A binder for this site on the nucleotide triphosphate diphosphatase NUDT15, from Xenophilus, must cover a patch of leucines and aromatic rings, mostly on beta strands, while accommodating the charged side chains and exposed backbone around it. Burying nonpolar surface pays, but stripping water from a polar group costs energy unless that group finds a partner.

The target sequence is: MNVNSASSVPLETVLGVGVAIRRDGRYLFGLRRSALGRGTWGFPGGHLEPGEDPFACAARELLEETGLHLSNARAEGWFSHVDSGRRYLTLYVCGDAGGDAQLREPSKCAGWQWLLQDECPGPLFAPTAGYFASASSASRQAPG

The starting design, a 78-residue minibinder, is: MSRVQANLRQLRDISDMIISALVRKKGLEDDPEVRRRIREFERRLEDALRDPDATEEDISRLVDALERLVEAIRRAAQ

All structures and binding outcomes here come from a predictive model, not from measurement. The binder meets the target with helices 1 and 3. Each mutant is compared with the baseline, the best design so far, and replacements are always in the binder.

We begin with R3Y+I14N+I18V+E56S. In helix 1, Arg3 forms a salt bridge with target Glu12, Ile14 touches target Leu15 and Pro54, and Ile18 touches target Trp78 and Leu91. In helix 3, Glu56 hydrogen-bonds to the backbone of target Thr13. Predicted affinity is far lower, and the model finds no reliable placement. Weakening nonpolar packing and polar links together may be too much.

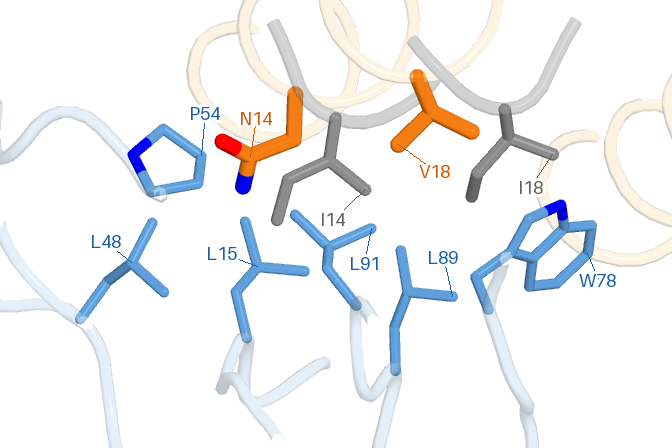
I14N and I18V near target Leu15, Pro54, Trp78 and Leu91, with old side chains gray, new ones orange and target residues blue. In every panel, a dashed line is a polar contact in that particular model; the text goes by what most predictions agree on, which may be fewer bonds.

Q10E+I59M alters Gln10, which lies against target Leu48 and hydrogen-bonds to the backbone of Glu49 and Glu52, and Ile59, which rests on target Thr13. The calculation disfavors this pair. Glu10 trades those hydrogen bonds for one to target Gly51, while Met59 additionally reaches target Leu15. A negative charge may sit poorly beside this acidic loop.

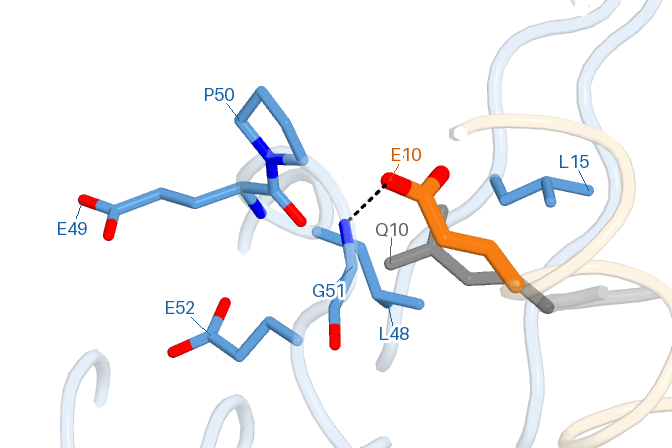
Q10E beside target Leu48, Glu49, Gly51 and Glu52.

In R3Q+I18M+E56R+S60L, the links from Arg3 and Glu56 and the packing of Ile18 are again in play, along with Ser60, which grazes target Thr13 and Arg87. By the model, this mutant is much less likely to bind. No dependable complex emerges, so the cause cannot be traced to any one replacement.

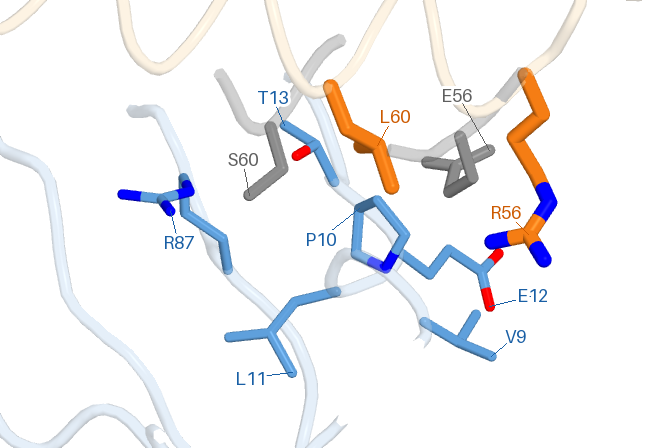
S60L and E56R near target Leu11, Glu12, Thr13 and Arg87.

Q10H+D13L+E57M+V63D changes Gln10 at the acidic loop, Asp13 against target Pro54, Glu57 at the fringe of target Pro10, and Val63 against target Arg87. It is strongly disfavored by the calculation, with no settled binding position. Aspartate forms helices poorly and offers little packing surface, so Asp63 is one suspect.

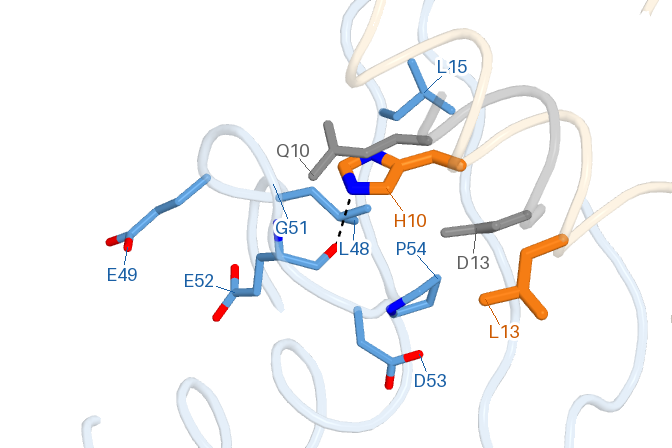
Q10H and D13L near target Leu48, Glu49, Glu52 and Pro54.

Next comes M17V+E67H. Met17 lies on target Pro54 and Phe55, while Glu67 contacts target Trp78, hydrogen-bonds to Ser80 and pairs with Arg87. Predicted affinity is higher, and this becomes the baseline. Val17 touches target Phe55 and Leu91, and His67 keeps only the Trp78 contact. Binder Asn7 and Gln10 also reach target Leu15. Closer nonpolar packing may outweigh the lost polar bonds, though neither replacement is tested alone.

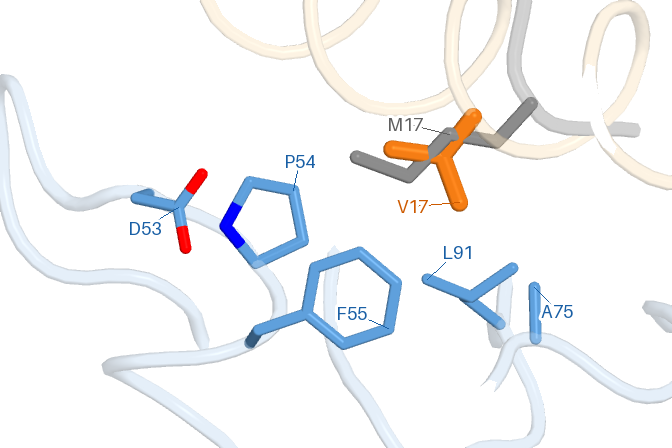
M17V among target Pro54, Phe55, Ala75 and Leu91.

Q10K+I14F+K26R+H67E acts on Gln10, now against target Leu15 and Leu48, and Ile14, among target Leu15, Leu48, Pro54 and Leu89. Lys26 has no lasting contact, and His67 lies on target Trp78. The mutant is less likely to bind, by the model. Lys10 keeps a backbone hydrogen bond to target Leu48 but loses that to Glu49, Phe14 shifts toward target Trp78 and Leu91, and Glu67 regains its salt bridge. These contacts do not explain the decline.

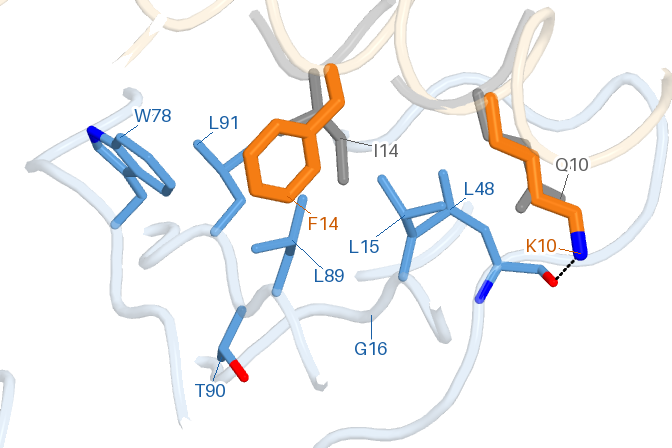
I14F and Q10K near target Leu15, Leu48, Trp78, Leu89 and Leu91.

N7T+I18L+R74K involves Asn7, which hydrogen-bonds to the backbone of target Thr13 and touches Leu15, Ile18 on target Trp78 and Leu91, and Arg74, which has no steady partner. The calculation favors it, so all three replacements carry forward. Thr7 only brushes the target, but Leu18 extends to target Gly77. Leucine's branch, farther from the backbone, may fit this strand surface better.

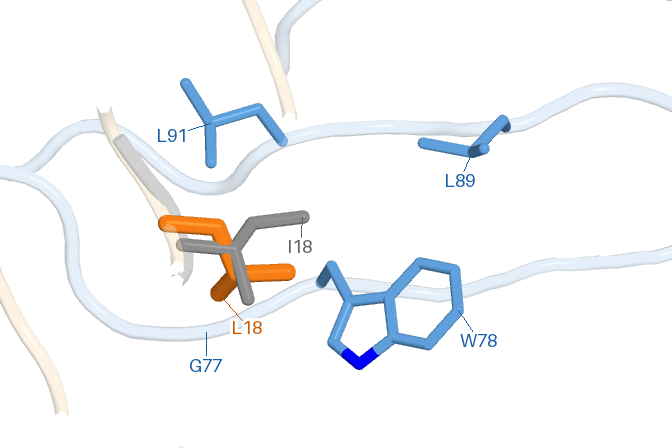
I18L against target Gly77, Trp78 and Leu91.

D64E+L66K changes helix 3, where Asp64 is now just within reach of target Arg87 and Leu66 lies against target Trp78. Predicted affinity is much lower. Glu64 finds no steady partner, Lys66 only skims target Trp78 and Leu89, and binder Val63 leaves target Arg87. Exchanging leucine for a charge beside the indole ring probably loosens this helix's grip.

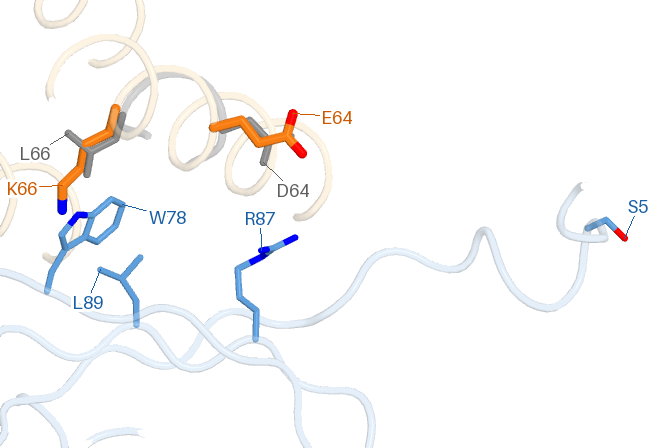
L66K and D64E near target Trp78, Arg87 and Leu89.

In I14M+S60P, the outgoing Ile14 touches target Leu15, Leu48, Pro54 and Leu91, and Ser60 now hydrogen-bonds to target Arg87. The model makes binding far less likely. Met14 retains only target Leu15 and Leu91, and Pro60 touches Arg87 without the hydrogen bond. Proline lacks the amide hydrogen a helix needs, so strain may compound the thinner packing.

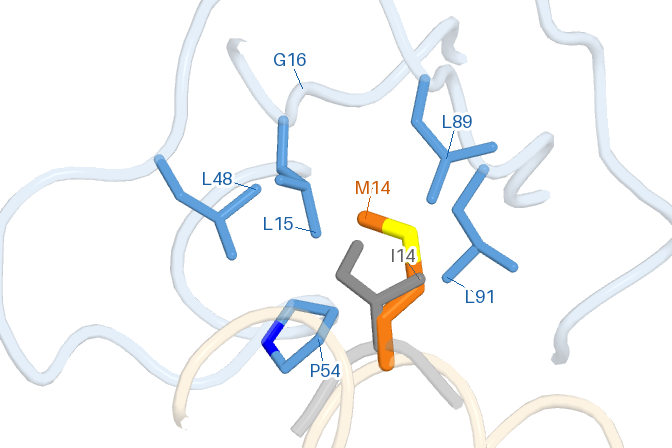
I14M among target Leu15, Leu48, Pro54 and Leu91.

V17Y+K25M+V63Q+V70I replaces Val17 on target Phe55, Val63 on target Arg87 and Leu89, Val70 on target Trp78, and the currently unengaged Lys25. The calculation heavily disfavors the result and cannot place it with confidence. Enlarging all these valines at once could crowd the interface.

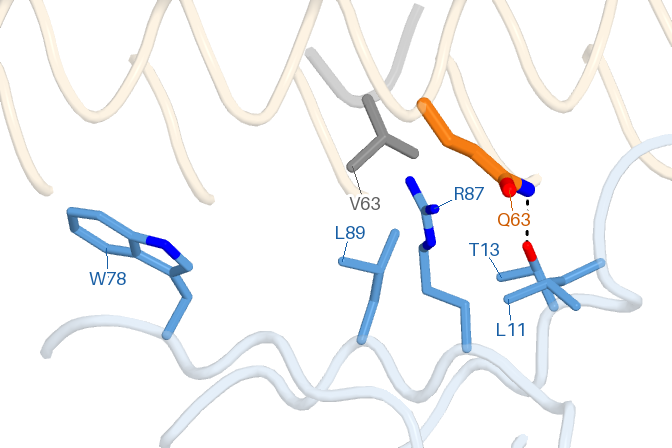
V63Q near target Thr13, Trp78, Arg87 and Leu89.

With Q10R+H67R, arginines take over from Gln10, on target Leu15 and Leu48, and His67, on target Trp78. Predicted affinity is lower. Both keep those neighbors, and Arg10 adds a hydrogen bond to the backbone of target Leu48. The contacts offer no explanation, although Arg67 might be repelled by target Arg87.

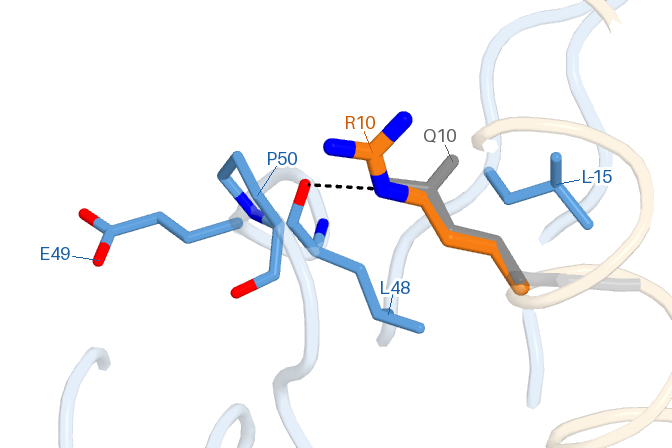
Q10R beside target Leu15, Leu48, Glu49 and Pro50.

L18W+E57I+L66W alters Leu18, on target Gly77, Trp78 and Leu91, Glu57, at the edge of target Pro10, and Leu66, on target Trp78. This mutant is much less likely to bind, by the model. Trp18 spreads as far as target Phe55 and Val93, Ile57 settles on target Pro10, and Trp66 adds target Leu89. However, the binder shifts, pulling its Leu11 off target Leu15 and its Asp13 off target Pro54. The large rings seem to gain contacts by disturbing the overall fit.

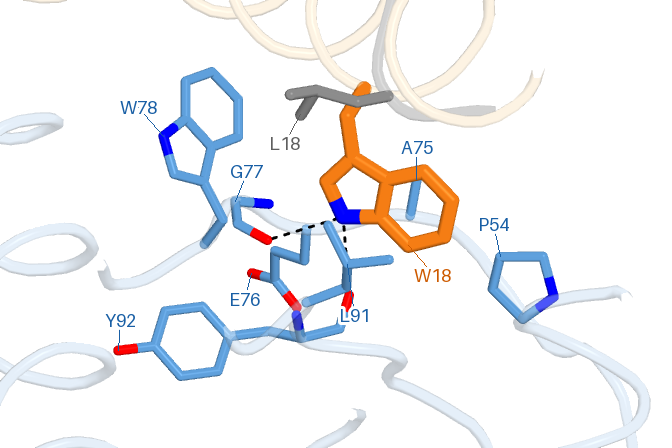
L18W among target Pro54, Ala75, Gly77, Trp78 and Leu91.

I14Q+V17I+L18F+V70T changes Ile14 among the target's leucines, Val17 on target Phe55, and Leu18 and Val70 on target Trp78. It is sharply disfavored by the calculation. Gln14 and Thr70 keep the old neighbors but bring polar groups to them. Ile17 moves to target Pro54, Phe18 spreads toward target Ala75 and Tyr92, and the binder shifts again. Both buried polarity and bulk at position 18 are plausible causes.

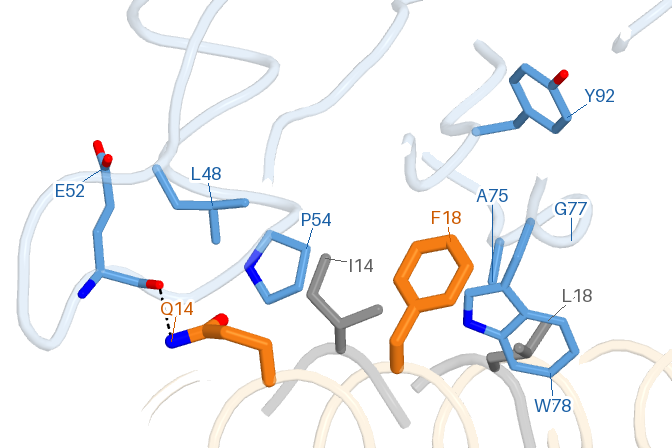
I14Q and L18F near target Leu48, Pro54, Ala75 and Trp78.

R3D+H67W exchanges Arg3, salt-bridged to target Glu12, and His67, against target Trp78. Predicted affinity is far lower. Asp3 loses touch with the target, while Trp67 gains no new partner. Turning attraction to Glu12 into repulsion is a likely contributor.

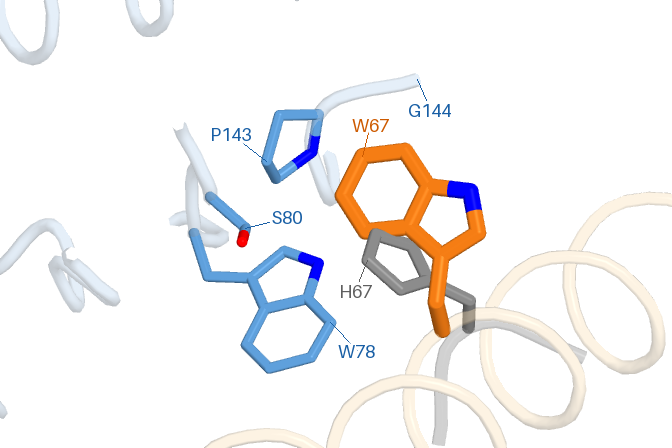
H67W beside target Trp78 and Ser80.

In R9L+Q10K+I14F+D16S, Arg9 and Asp16 start without steady contacts, Gln10 lies on target Leu15 and Leu48, and Ile14 touches those leucines plus target Pro54 and Leu91. The model finds this mutant more likely to bind, making it the baseline. Leu9 and Lys10 both meet target Pro50, and Lys10 hydrogen-bonds to the backbone of target Leu48. Phe14 spans target Leu15, Leu48, Trp78, Leu89, Thr90 and Leu91. Q10K and I14F also appeared in a disfavored mutant, so their value apparently depends on context, perhaps on having Leu9 or His67.

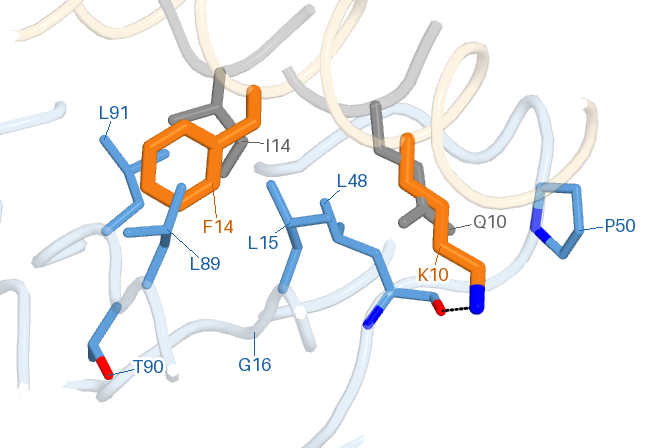
I14F and Q10K near target Leu15, Leu48, Pro50, Leu89 and Leu91.

A6L+L11K+A21P+E56D alters Ala6 on target Pro50, Leu11 on target Leu15, Ala21 on target Ala75, and Glu56, which lies along target Pro10 to Glu12 and hydrogen-bonds to the Thr13 backbone. The calculation strongly disfavors it and yields no trustworthy complex. Proline may distort helix 1, lysine puts a charge in a nonpolar contact, and the shorter aspartate may miss the backbone.

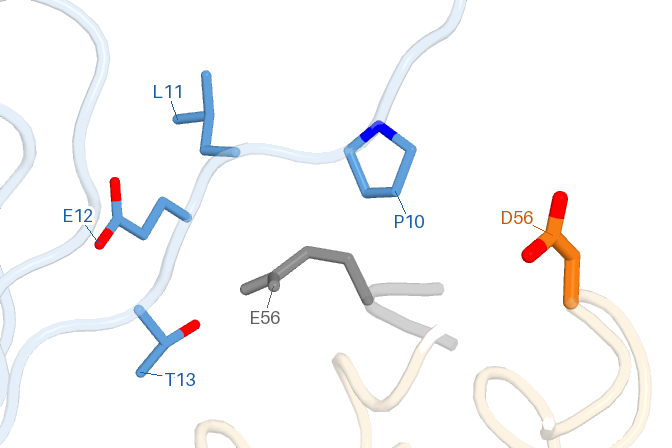
E56D, overlaid on the baseline's pose, near target Pro10, Leu11, Glu12 and Thr13.

L11Q+L18K+V70E replaces Leu11 on target Leu15, Leu18 on target Gly77, Trp78 and Leu91, and Val70 on target Trp78. Predicted affinity is much lower, and the binder's position is unresolved. Each replacement puts a polar or charged group against nonpolar surface, where losing its water is presumably costly.

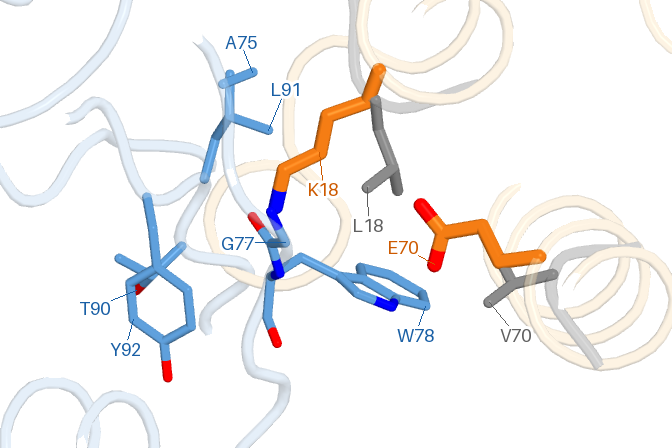
L18K and V70E, overlaid on the baseline's pose, near target Gly77, Trp78 and Leu91.

The best design overall therefore carries N7T+R9L+Q10K+I14F+D16S+M17V+I18L+E67H+R74K. Its predicted affinity is far higher than that of the starting design, and the model is confident of its interface.

Its sequence is: MSRVQATLLKLRDFSSVLISALVRKKGLEDDPEVRRRIREFERRLEDALRDPDATEEDISRLVDALHRLVEAIKRAAQ

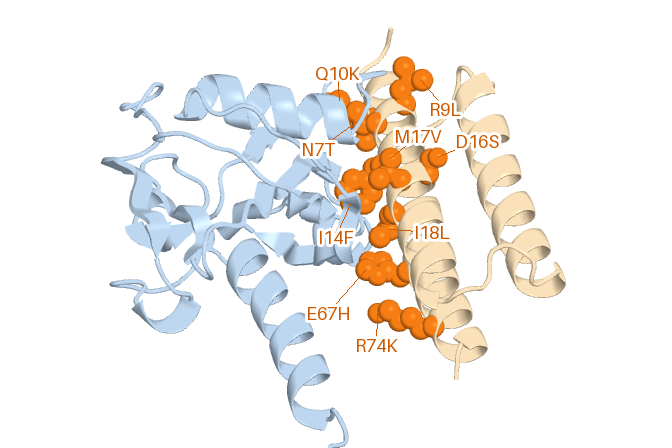
The whole final complex, with the target pale blue, the binder pale orange and side chains that differ from the start as orange spheres.

Because replacements came in groups, the preferences at single positions are inferences. The predictions favor a nonpolar face on helix 1, with Phe14 among the target's leucines, compact Val17 at target Pro54 and Phe55, Leu18 on target Trp78 and Leu91, and Leu11 on target Leu15. On helix 3, they favor Leu66, His67 and Val70 around target Trp78, with Val63 beside target Leu89.

At the rim, the favored design sets Leu9 and Lys10 against target Pro50 and keeps Glu56 bonded to the backbone of target Thr13, Asp64 paired with target Arg87, and a positive side chain at position 3. The predictions argue against polar or charged groups at binder positions 11, 14, 18, 63, 66 and 70, aromatic bulk at 18, prolines within the helices, and extra contacts bought by displacing the binder.